Student: The target is mouse endonuclease V, UniProt Q8C9A2, with this sequence: PPEETLSLWKGEQARLKARVVDRDTEAWQRDPSFSGLQKVGGVDVSFVKGDSVRACASLVVLSYPELKVVYEDSRMVGLKAPYVSGFLAFREVPFLVELVQRLQEKEPDLMPQVVLVDGNGVLHQRGFGVACHLGVLTELPCIGVAKKLLQVDGLENNALHKEKIVLLQAGGDTFPLIGSSGTVLGMALRSHDHSTKPLYVSVGHRISLEVAVRLTHHCCRFRIPEPIRQADIRSREYI

The starting binder is a nanobody, numbered sequentially rather than by an antibody scheme: QVQLQESGGGLVQAGGSLRLSCTTSGFTFSSYNFSWFRQAPGEEREFVGDRSNSGDSIRYADSVKGRFTISRDNAKNTFYLQMNSLKTEDTAVYYCARDTLFSSGWGYDYWFDPWGQGTQVTVSS

The two are predicted to dock like this:
């Protein structure tokens, strides 16, 4: 894309990043058993194979702690922005915001109290990933859950990283993702006893990292948290 | 008894060098990863670097890259920090810490256990 577009996107990320709240803001977040949490959202954007333009965006809401789907909305969308590393959210977030807006109009009582997002939050080249982007635009607590390590700020998927993964022995085990600045950018999480590939959890908005990791683990019946898994299933079925 | 003890700190002029040692006892040294941290007065602990139990993977904070070298000697159960081209901003208490095999809690006191008592490094201009 043109250098002017990248400059505008960097400026927009910086402006929106100032709005990120990386601490707990909701009463349920401070309760050891998440008392008061009843609805957890998940979002996904799945691409048509071999097609860089067509995708399906999905929003699901699950009951908590039962993790049963109580709302779903899937839409085929046309991606307008090109793929550029570090700017993926500009392709996807407008459609996810629209899905949240549709939920507010159609079933406001089913609005989720937190959304798990397939992708990174503050663990990002400019500290503002898709989970942050969605969170600030909707003002919902958001958690970034990535399947692969984003190698920024001195984080590398090297022998040391792989040895730390081997040390995760049971579901719920974690280690911090400490960047070269000394900042804790996220946590590697072994999400399930039988999953050896970790998840990489980072703050999106209106949540502490500790709560984000604990809730993500509680949402995992399999490696992938149920809200994200159910959103992905709907997207794939629609395409 | 599981213990880590740092040594080798002291006063050095800017541009000088020091080597810190972290001697360990009470556990199988070769099974664990170790990290160096430092803490200046009034500041939070700062990551300096780490090295894998195999010795093949090493990471350094940007502020020390090219100046500090981490090594380990499994035969001596010792973890080292070679500090060269020292600057006044390197003044801090330096700690070694053992990465835990698993964590049941949150924060550096759970992610690393045990910690050494620390050794003071003072760099004068």
């Amino acid at each position: 894309p043109p250098e002017e577009t990248l400059s505008l996107w960097k400026g927009e990320q910086a402006r929106l990043k100032a709005r990120v709240v990386d601490r707990d803001t909701e009463a349920w977040q401070r309760d050891p058993s998440f008392s008061g949490l009843q609805k957890v959202g998940g979002v996904d954007v799945s691409f048509v194979k071999g097609d860089s333009v067509r995708a399906c965006a999905s929003l699901v809401v699950l009951s908590y702690p039962e993790l049963k789907v109580v709302y779903e909305d899937s839409r085929m969308v046309g991606l307008k922005a090109p793929y550029v590393s570090g700017f993926l959210a500009f392709r996807e977030v407008p459609f996810l915001v629209e899905l949240v807006q549709r939920l507010q109009e159609k079933e406001p009582d089913l609005m989720p109290q937190v959304v798990l997002v397939d992708g990174n939050g503050v663990l990002h080249q400019r500290g503002f990933g898709v989970a942050c982007h969605l969170g600030v635009l909707t003002e919902l607590p958001c958690i970034g859950v990535a399947k692969k390590l984003l190698q920024v700020d001195g984080l590398e998927n090297n022998a040391l990283h792989k040895e730390k993964i081997v040390l995760l022995q049971a579901g719920g085990d974690t280690f911090p993702l400490i960047g070269s600045s000394g900042t804790v950018l996220g946590m590697a999480l072994r999400s399930h006893d039988h999953s050896t590939k970790p998840l990489y959890v980072s703050v999106g908005h209106r949540i502490s990292l500790e709560v984000a990791v604990r809730l993500t683990h509680h949402c995992c019946r399999f490696r992938i948290p149920e809200p994200i898994r159910q959103a992905d299933i709907r997207s794939r079925e629609y395409i | 008894q599981v213990q880590l003890q740092e040594s080798g700190g002291g006063l050095v002029q800017a541009g000088g060098s020091l080597r810190l040692s972290c001697t360990t006892s009470g556990f199988t040294f070769s099974s664990y990863n170790f990290s160096w941290f430092r803490q200046a007065p009034g500041e939070e602990r700062e990551f300096v670097g780490d090295r894998s139990n195999s010795g093949d993977s090493i990471r350094y904070a940007d502020s020390v890259k090219g100046r500090f070298t981490i090594s380990r000697d499994n035969a001596k159960n010792t973890f080292y920090l070679q500090m060269n081209s020292l600057k006044t901003e390197d003044t801090a208490v330096y700690y070694c810490a053992r990465d835990t095999l698993f964590s049941s809690g949150w924060g550096y006191d759970y992610w690393f256990d045990p910690w050494g008592q620390g050794t003071q490094v003072t760099v004068s201009s």

Where does it sit?

Tutor: On a patch of helices, strands and loops between target Asp153 and Val213. All the structures and binding outcomes here are computed predictions, not measurements.

Student: The first mutant has two CDR3 replacements. Binder Asp99 forms a salt bridge with target Lys164, and Trp111 rests on target Pro176 and Met187. What happens to binding with D99Y and W111F?

Tutor: It is predicted to deteriorate sharply, with no reliable placement on the target. Losing the charge pair or shrinking the aromatic ring could each be responsible. The starting design remains the current lead.

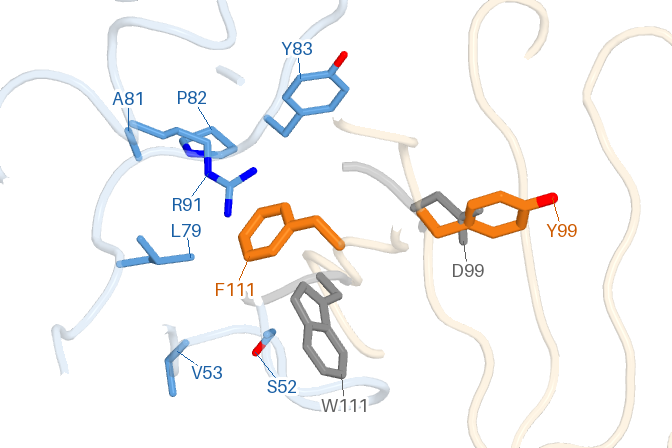
D99Y and W111F, with the old binder overlaid on the new pose near target Pro82, Tyr83 and Arg91; old side chains are gray, new ones orange and target residues blue. Only one of the repeated predictions is pictured each time, with dashes for its possible hydrogen bonds; the description keeps to bonds found in a majority of the models.

Student: In CDR2, Asp50 touches target Leu160 and pairs with Lys164, while binder Arg51 only grazes Leu160. Do D50E and R51I disrupt association?

Tutor: No, predicted association is promoted, and this becomes the current lead. Glu50 keeps the aspartate's contacts, while Ile51 has no steady partner. Binder Phe112 gains target Ile178, though binder Asn33 and Ser52 ease off Leu160, and Asn53 loses its backbone hydrogen bond to target Glu163. The longer acid may reach the lysine more comfortably, but either replacement could be helping.

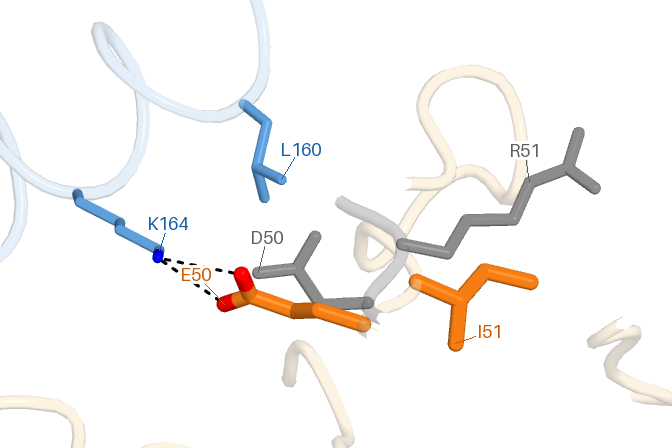
D50E and R51I, with target Leu160 and Lys164.

Student: Ser57, also in CDR2, lies against target Leu160. Tighter or looser binding after S57Y?

Tutor: Neither, really, in the prediction. The tyrosine rests on target Ala159 instead, and binder Asn53, Arg59 and Leu101 add packing elsewhere. Those extra contacts bring no evident benefit, so Ser57 stays.

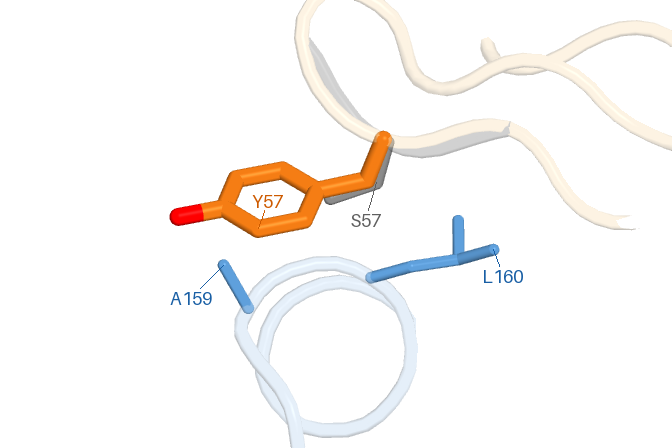
S57Y, with target Ala159 and Leu160.

Student: Binder Glu50 meets target Leu160 and Lys164, and nearby Ser52 skims target Leu160 and Glu163. Does the mutant with E50D and S52K retain, exceed or fall short of the current lead's binding?

Tutor: It is predicted to fall far short, with no dependable pose, and is dropped. A long lysine may not fit where serine sits, although the shortened acid could contribute too.

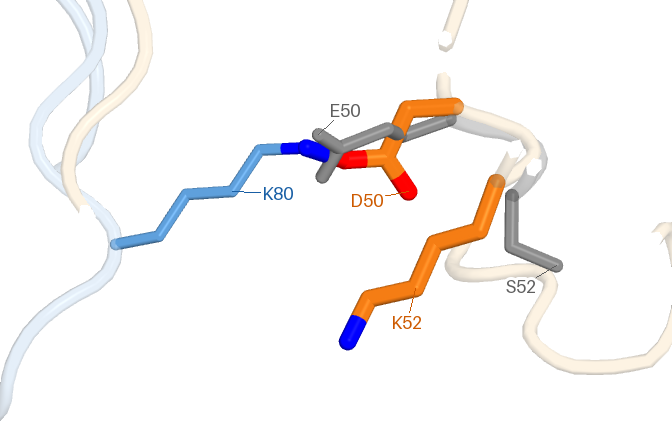
E50D and S52K, with the old binder overlaid on the new pose near target Lys80.

Student: Arg59 in CDR2 hydrogen-bonds to the backbone of target Ile178, but lies near the target's similarly charged Lys164. What happens with R59P?

Tutor: Predicted binding deteriorates greatly and the pose becomes uncertain, so Arg59 stays. Proline cannot donate that hydrogen bond and may distort the binder's backbone, which probably outweighs any relief from repulsion.

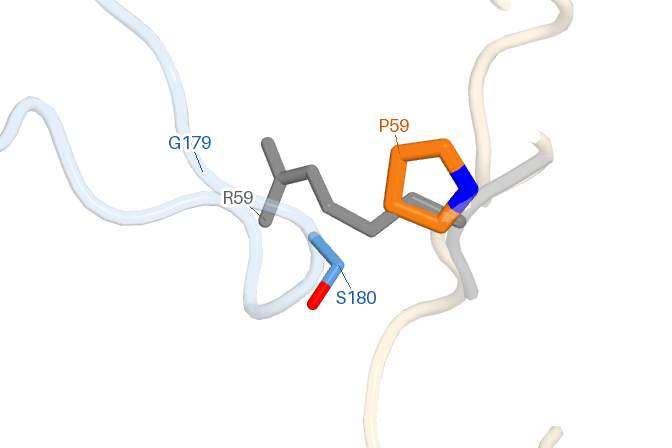
R59P, with the old binder overlaid on the new pose near target Gly179 and Ser180.

Student: Asn53 in CDR2 hydrogen-bonds to target Glu163. Does N53D disrupt association?

Tutor: No, modelled association is essentially unaffected, and the current lead stands. The hydrogen bond gives way to neighboring negative charges. That would ordinarily be unfavorable, so the contacts don't explain this tolerance.

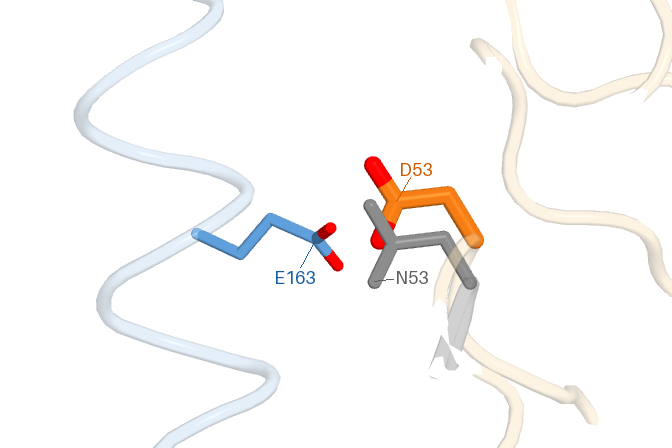
N53D, with target Glu163.

Student: Return to binder Glu50, bridging to target Lys164, and binder Ser52, brushing target Leu160 and Glu163. How does E50D with S52N compare with the current lead?

Tutor: Its predicted binding falls far short, without a trustworthy pose, so it is set aside. The starting design docks with Asp50, which makes crowding at position 52 a plausible cause. However, neither replacement appears alone, and aspartate might suit this background less well.

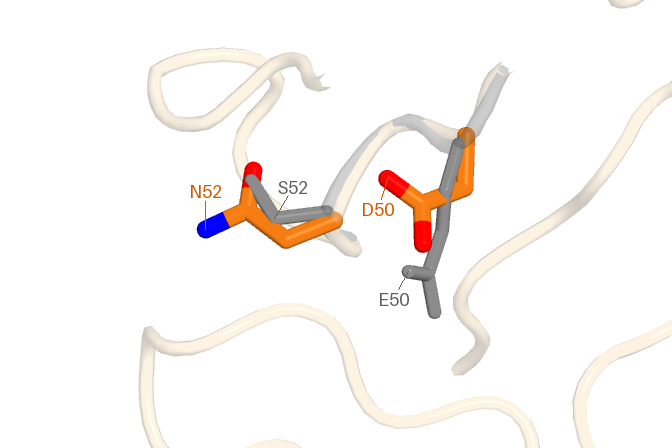
E50D and S52N, with the old binder overlaid on the new pose.

Student: Binder Asn53 still has its hydrogen bond to target Glu163. Tighter or looser after N53S?

Tutor: Tighter, by prediction, making this the current lead. Serine keeps a hydrogen bond to Glu163, and binder Arg59 now leans on target Leu160. Since asparagine and the similarly sized aspartate fare alike, serine's smaller size may be what lets the loop settle.

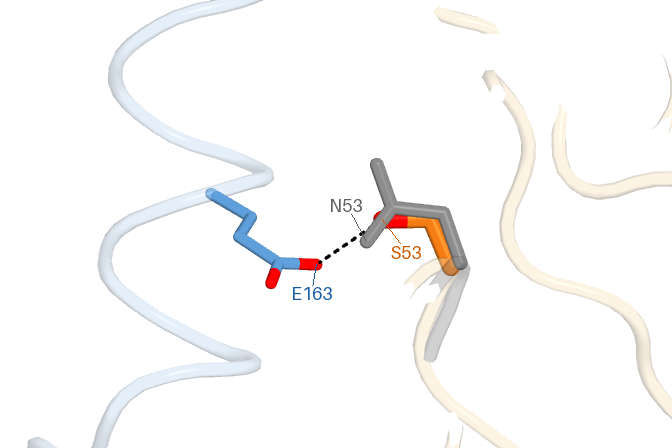
N53S, with target Glu163.

Student: Next door, binder Ser54 makes only glancing contact with target Glu163. What happens to binding with S54H?

Tutor: It is expected to deteriorate, so Ser54 stays. Histidine engages Glu163 no better. Binder Ser57 gains contacts with target Asn158 and Ala159, but binder Asp56 comes close to Glu163, and that repulsion may outweigh them.

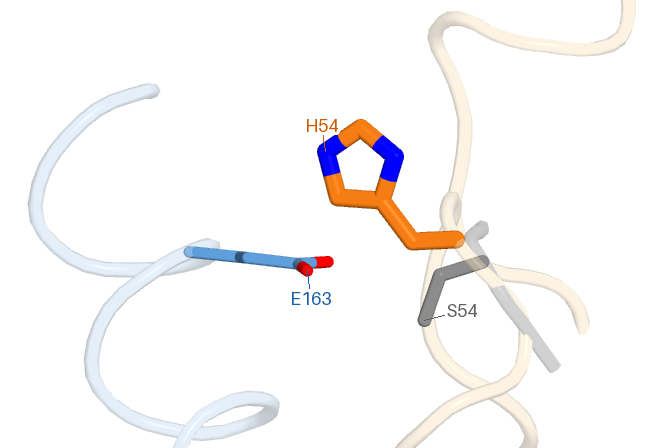
S54H, with target Glu163.

Student: Leu101 in CDR3 sits against target Leu167. Does L101V disrupt association?

Tutor: No, computed association is promoted, and the replacement is carried forward. Though smaller, valine touches target Leu167, Leu168, Thr174 and Phe175, while binder Asn33 gains a hydrogen bond to the backbone of target Leu160. A compact, branched side chain seems to nestle better into this largely nonpolar spot between helix and strand.

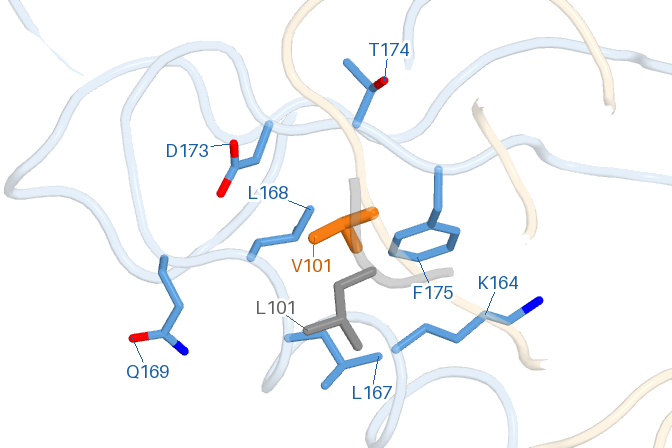
L101V, with target residues including Leu167, Leu168, Thr174 and Phe175.

Student: Binder Ser57 still rests on target Leu160. Tighter or looser after S57T?

Tutor: Slightly tighter in the prediction, enough to become the current lead. Threonine keeps Leu160 and also reaches target Asn158. Its extra methyl group may fill a little space without giving up the leucine, as tyrosine does.

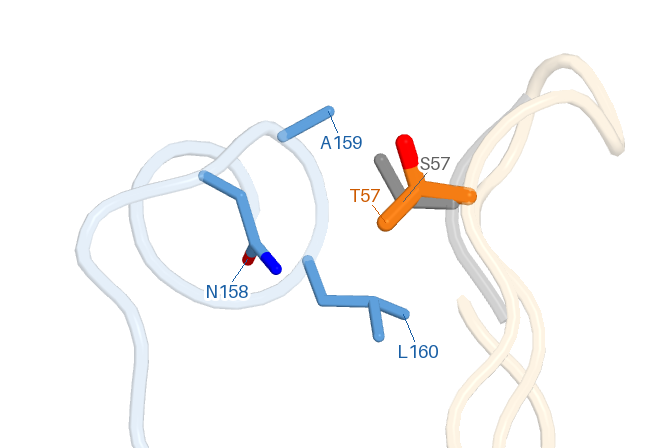
S57T, with target Asn158, Ala159 and Leu160.

Student: Binder Glu50 both touches target Leu160 and pairs with Lys164. Does the E50M mutant retain, exceed or fall short of the current lead's binding?

Tutor: It falls far short in the prediction, with no convincing bound arrangement, so Glu50 stays. Methionine is roughly as long but uncharged, which suggests that the salt bridge matters and bulk cannot substitute.

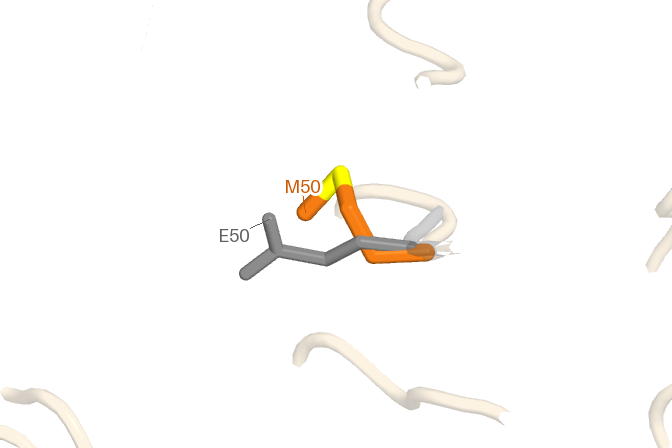
E50M, with the old binder overlaid on the new pose.

Student: Phe102 in CDR3 hydrogen-bonds through its backbone to target Thr174 and lies against Thr174 and Met187. What happens with F102S?

Tutor: Predicted binding improves, and this becomes the current lead. Serine keeps only the backbone-to-backbone bond with Thr174. Binder Phe37 also loses target Ile178, and binder Trp111 loses target Val184. The ring appears dispensable, but the contacts don't explain the gain.

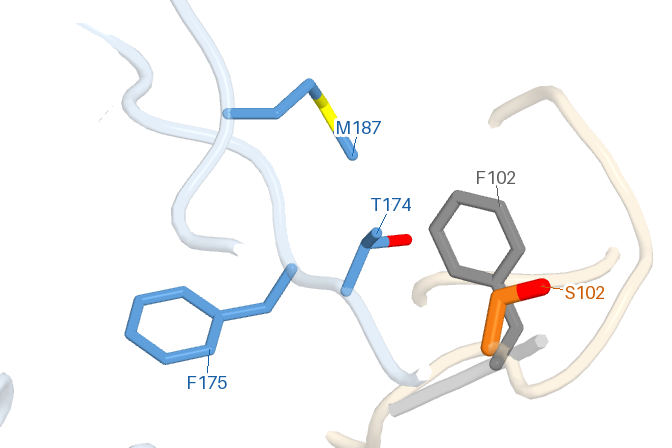
F102S, with target Thr174, Phe175 and Met187.

Student: Trp106 in CDR3 spreads across target Met187, Leu209, Glu210 and Val213. Does W106N disrupt association?

Tutor: Yes, modelled association is weakened, so Trp106 stays. Asparagine reaches only Glu210. Binder Asn33, Phe37 and Ser102 gain contacts, but these apparently cannot replace a broad ring covering a mostly hydrophobic patch.

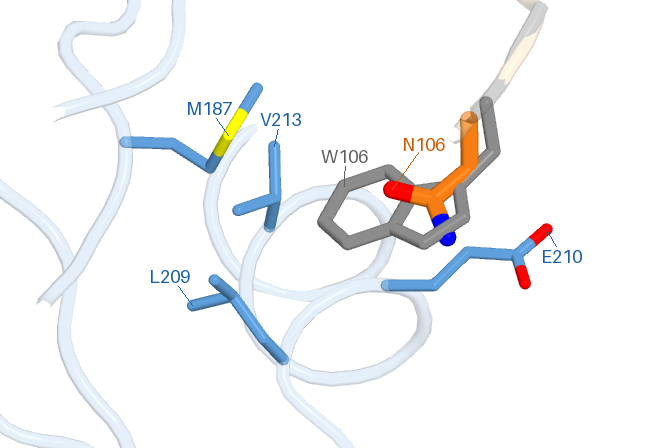
W106N, with target Met187, Leu209, Glu210 and Val213.

Student: In the same loop, Ser103 lightly brushes target Gly172 and Asp173, while Trp106 covers that patch. Tighter or looser with S103T and W106H?

Tutor: Looser, by prediction, and neither is kept. Threonine remains just as peripheral, while histidine holds target Met187 and Glu210 but misses Leu209 and Val213. Despite added packing elsewhere, lost hydrophobic coverage is the likely cost, as with asparagine, though S103T may contribute.

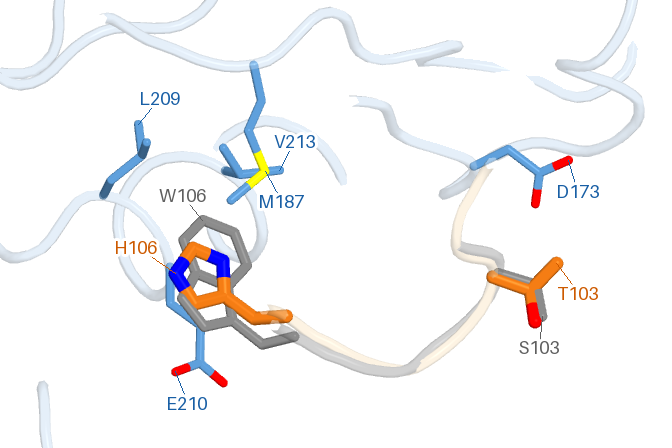
S103T and W106H, with target Asp173, Met187, Leu209, Glu210 and Val213.

Student: Tyr108 in CDR3 just skirts target Ile178, Gly182 and Val184. Does Y108E retain, exceed or fall short of the current lead's binding?

Tutor: It is predicted to fall far short, with no credible pose, and is discarded. Such light contacts don't account for so large a loss. Perhaps a charge is unwelcome beside that nonpolar surface, or the tyrosine supports the loop's shape.

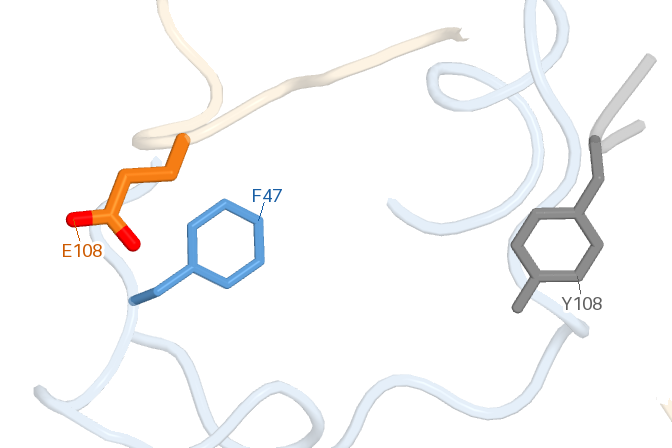
Y108E, with the old binder overlaid on the new pose near target Phe47.

Student: Which design ranks best overall?

Tutor: The one carrying D50E, R51I, N53S, S57T, L101V and F102S. It has a confidently modelled interface and far better predicted binding than the start. Its sequence is: QVQLQESGGGLVQAGGSLRLSCTTSGFTFSSYNFSWFRQAPGEEREFVGEISSSGDTIRYADSVKGRFTISRDNAKNTFYLQMNSLKTEDTAVYYCARDTVSSSGWGYDYWFDPWGQGTQVTVSS

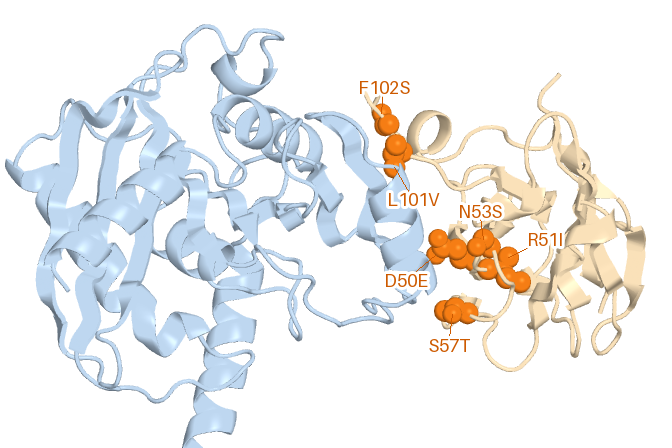
The whole final complex, with the target pale blue, the binder pale orange and side chains that differ from the start as orange spheres.

Student: So what does this target want from a binder?

Tutor: Along the target's helix, the predictions favor Glu50 paired with target Lys164, here accompanied by Ile51. They also favor small hydroxyl-bearing CDR2 residues: Ser52 and Thr57 against target Leu160, and Ser53 bonded to target Glu163. Binder Arg59 holds the backbone of target Ile178, while binder Phe47 and Phe112 pack against that residue.

In CDR3, they favor compact Val101 against target Leu167, Leu168 and Phe175, and a small Ser102 whose backbone pairs with target Thr174. Large aromatics suit the nonpolar surfaces, with binder Trp106 over target Met187, Leu209 and Val213, and binder Trp111 on target Pro176 and Met187.

They disfavor removing the charge at binder position 50, histidine at 54, proline at 59, smaller polar residues at 106 and glutamate at 108. Enlarging Ser52 while shortening Glu50 also fares badly, as does D99Y with W111F, though those warnings apply to the pairs.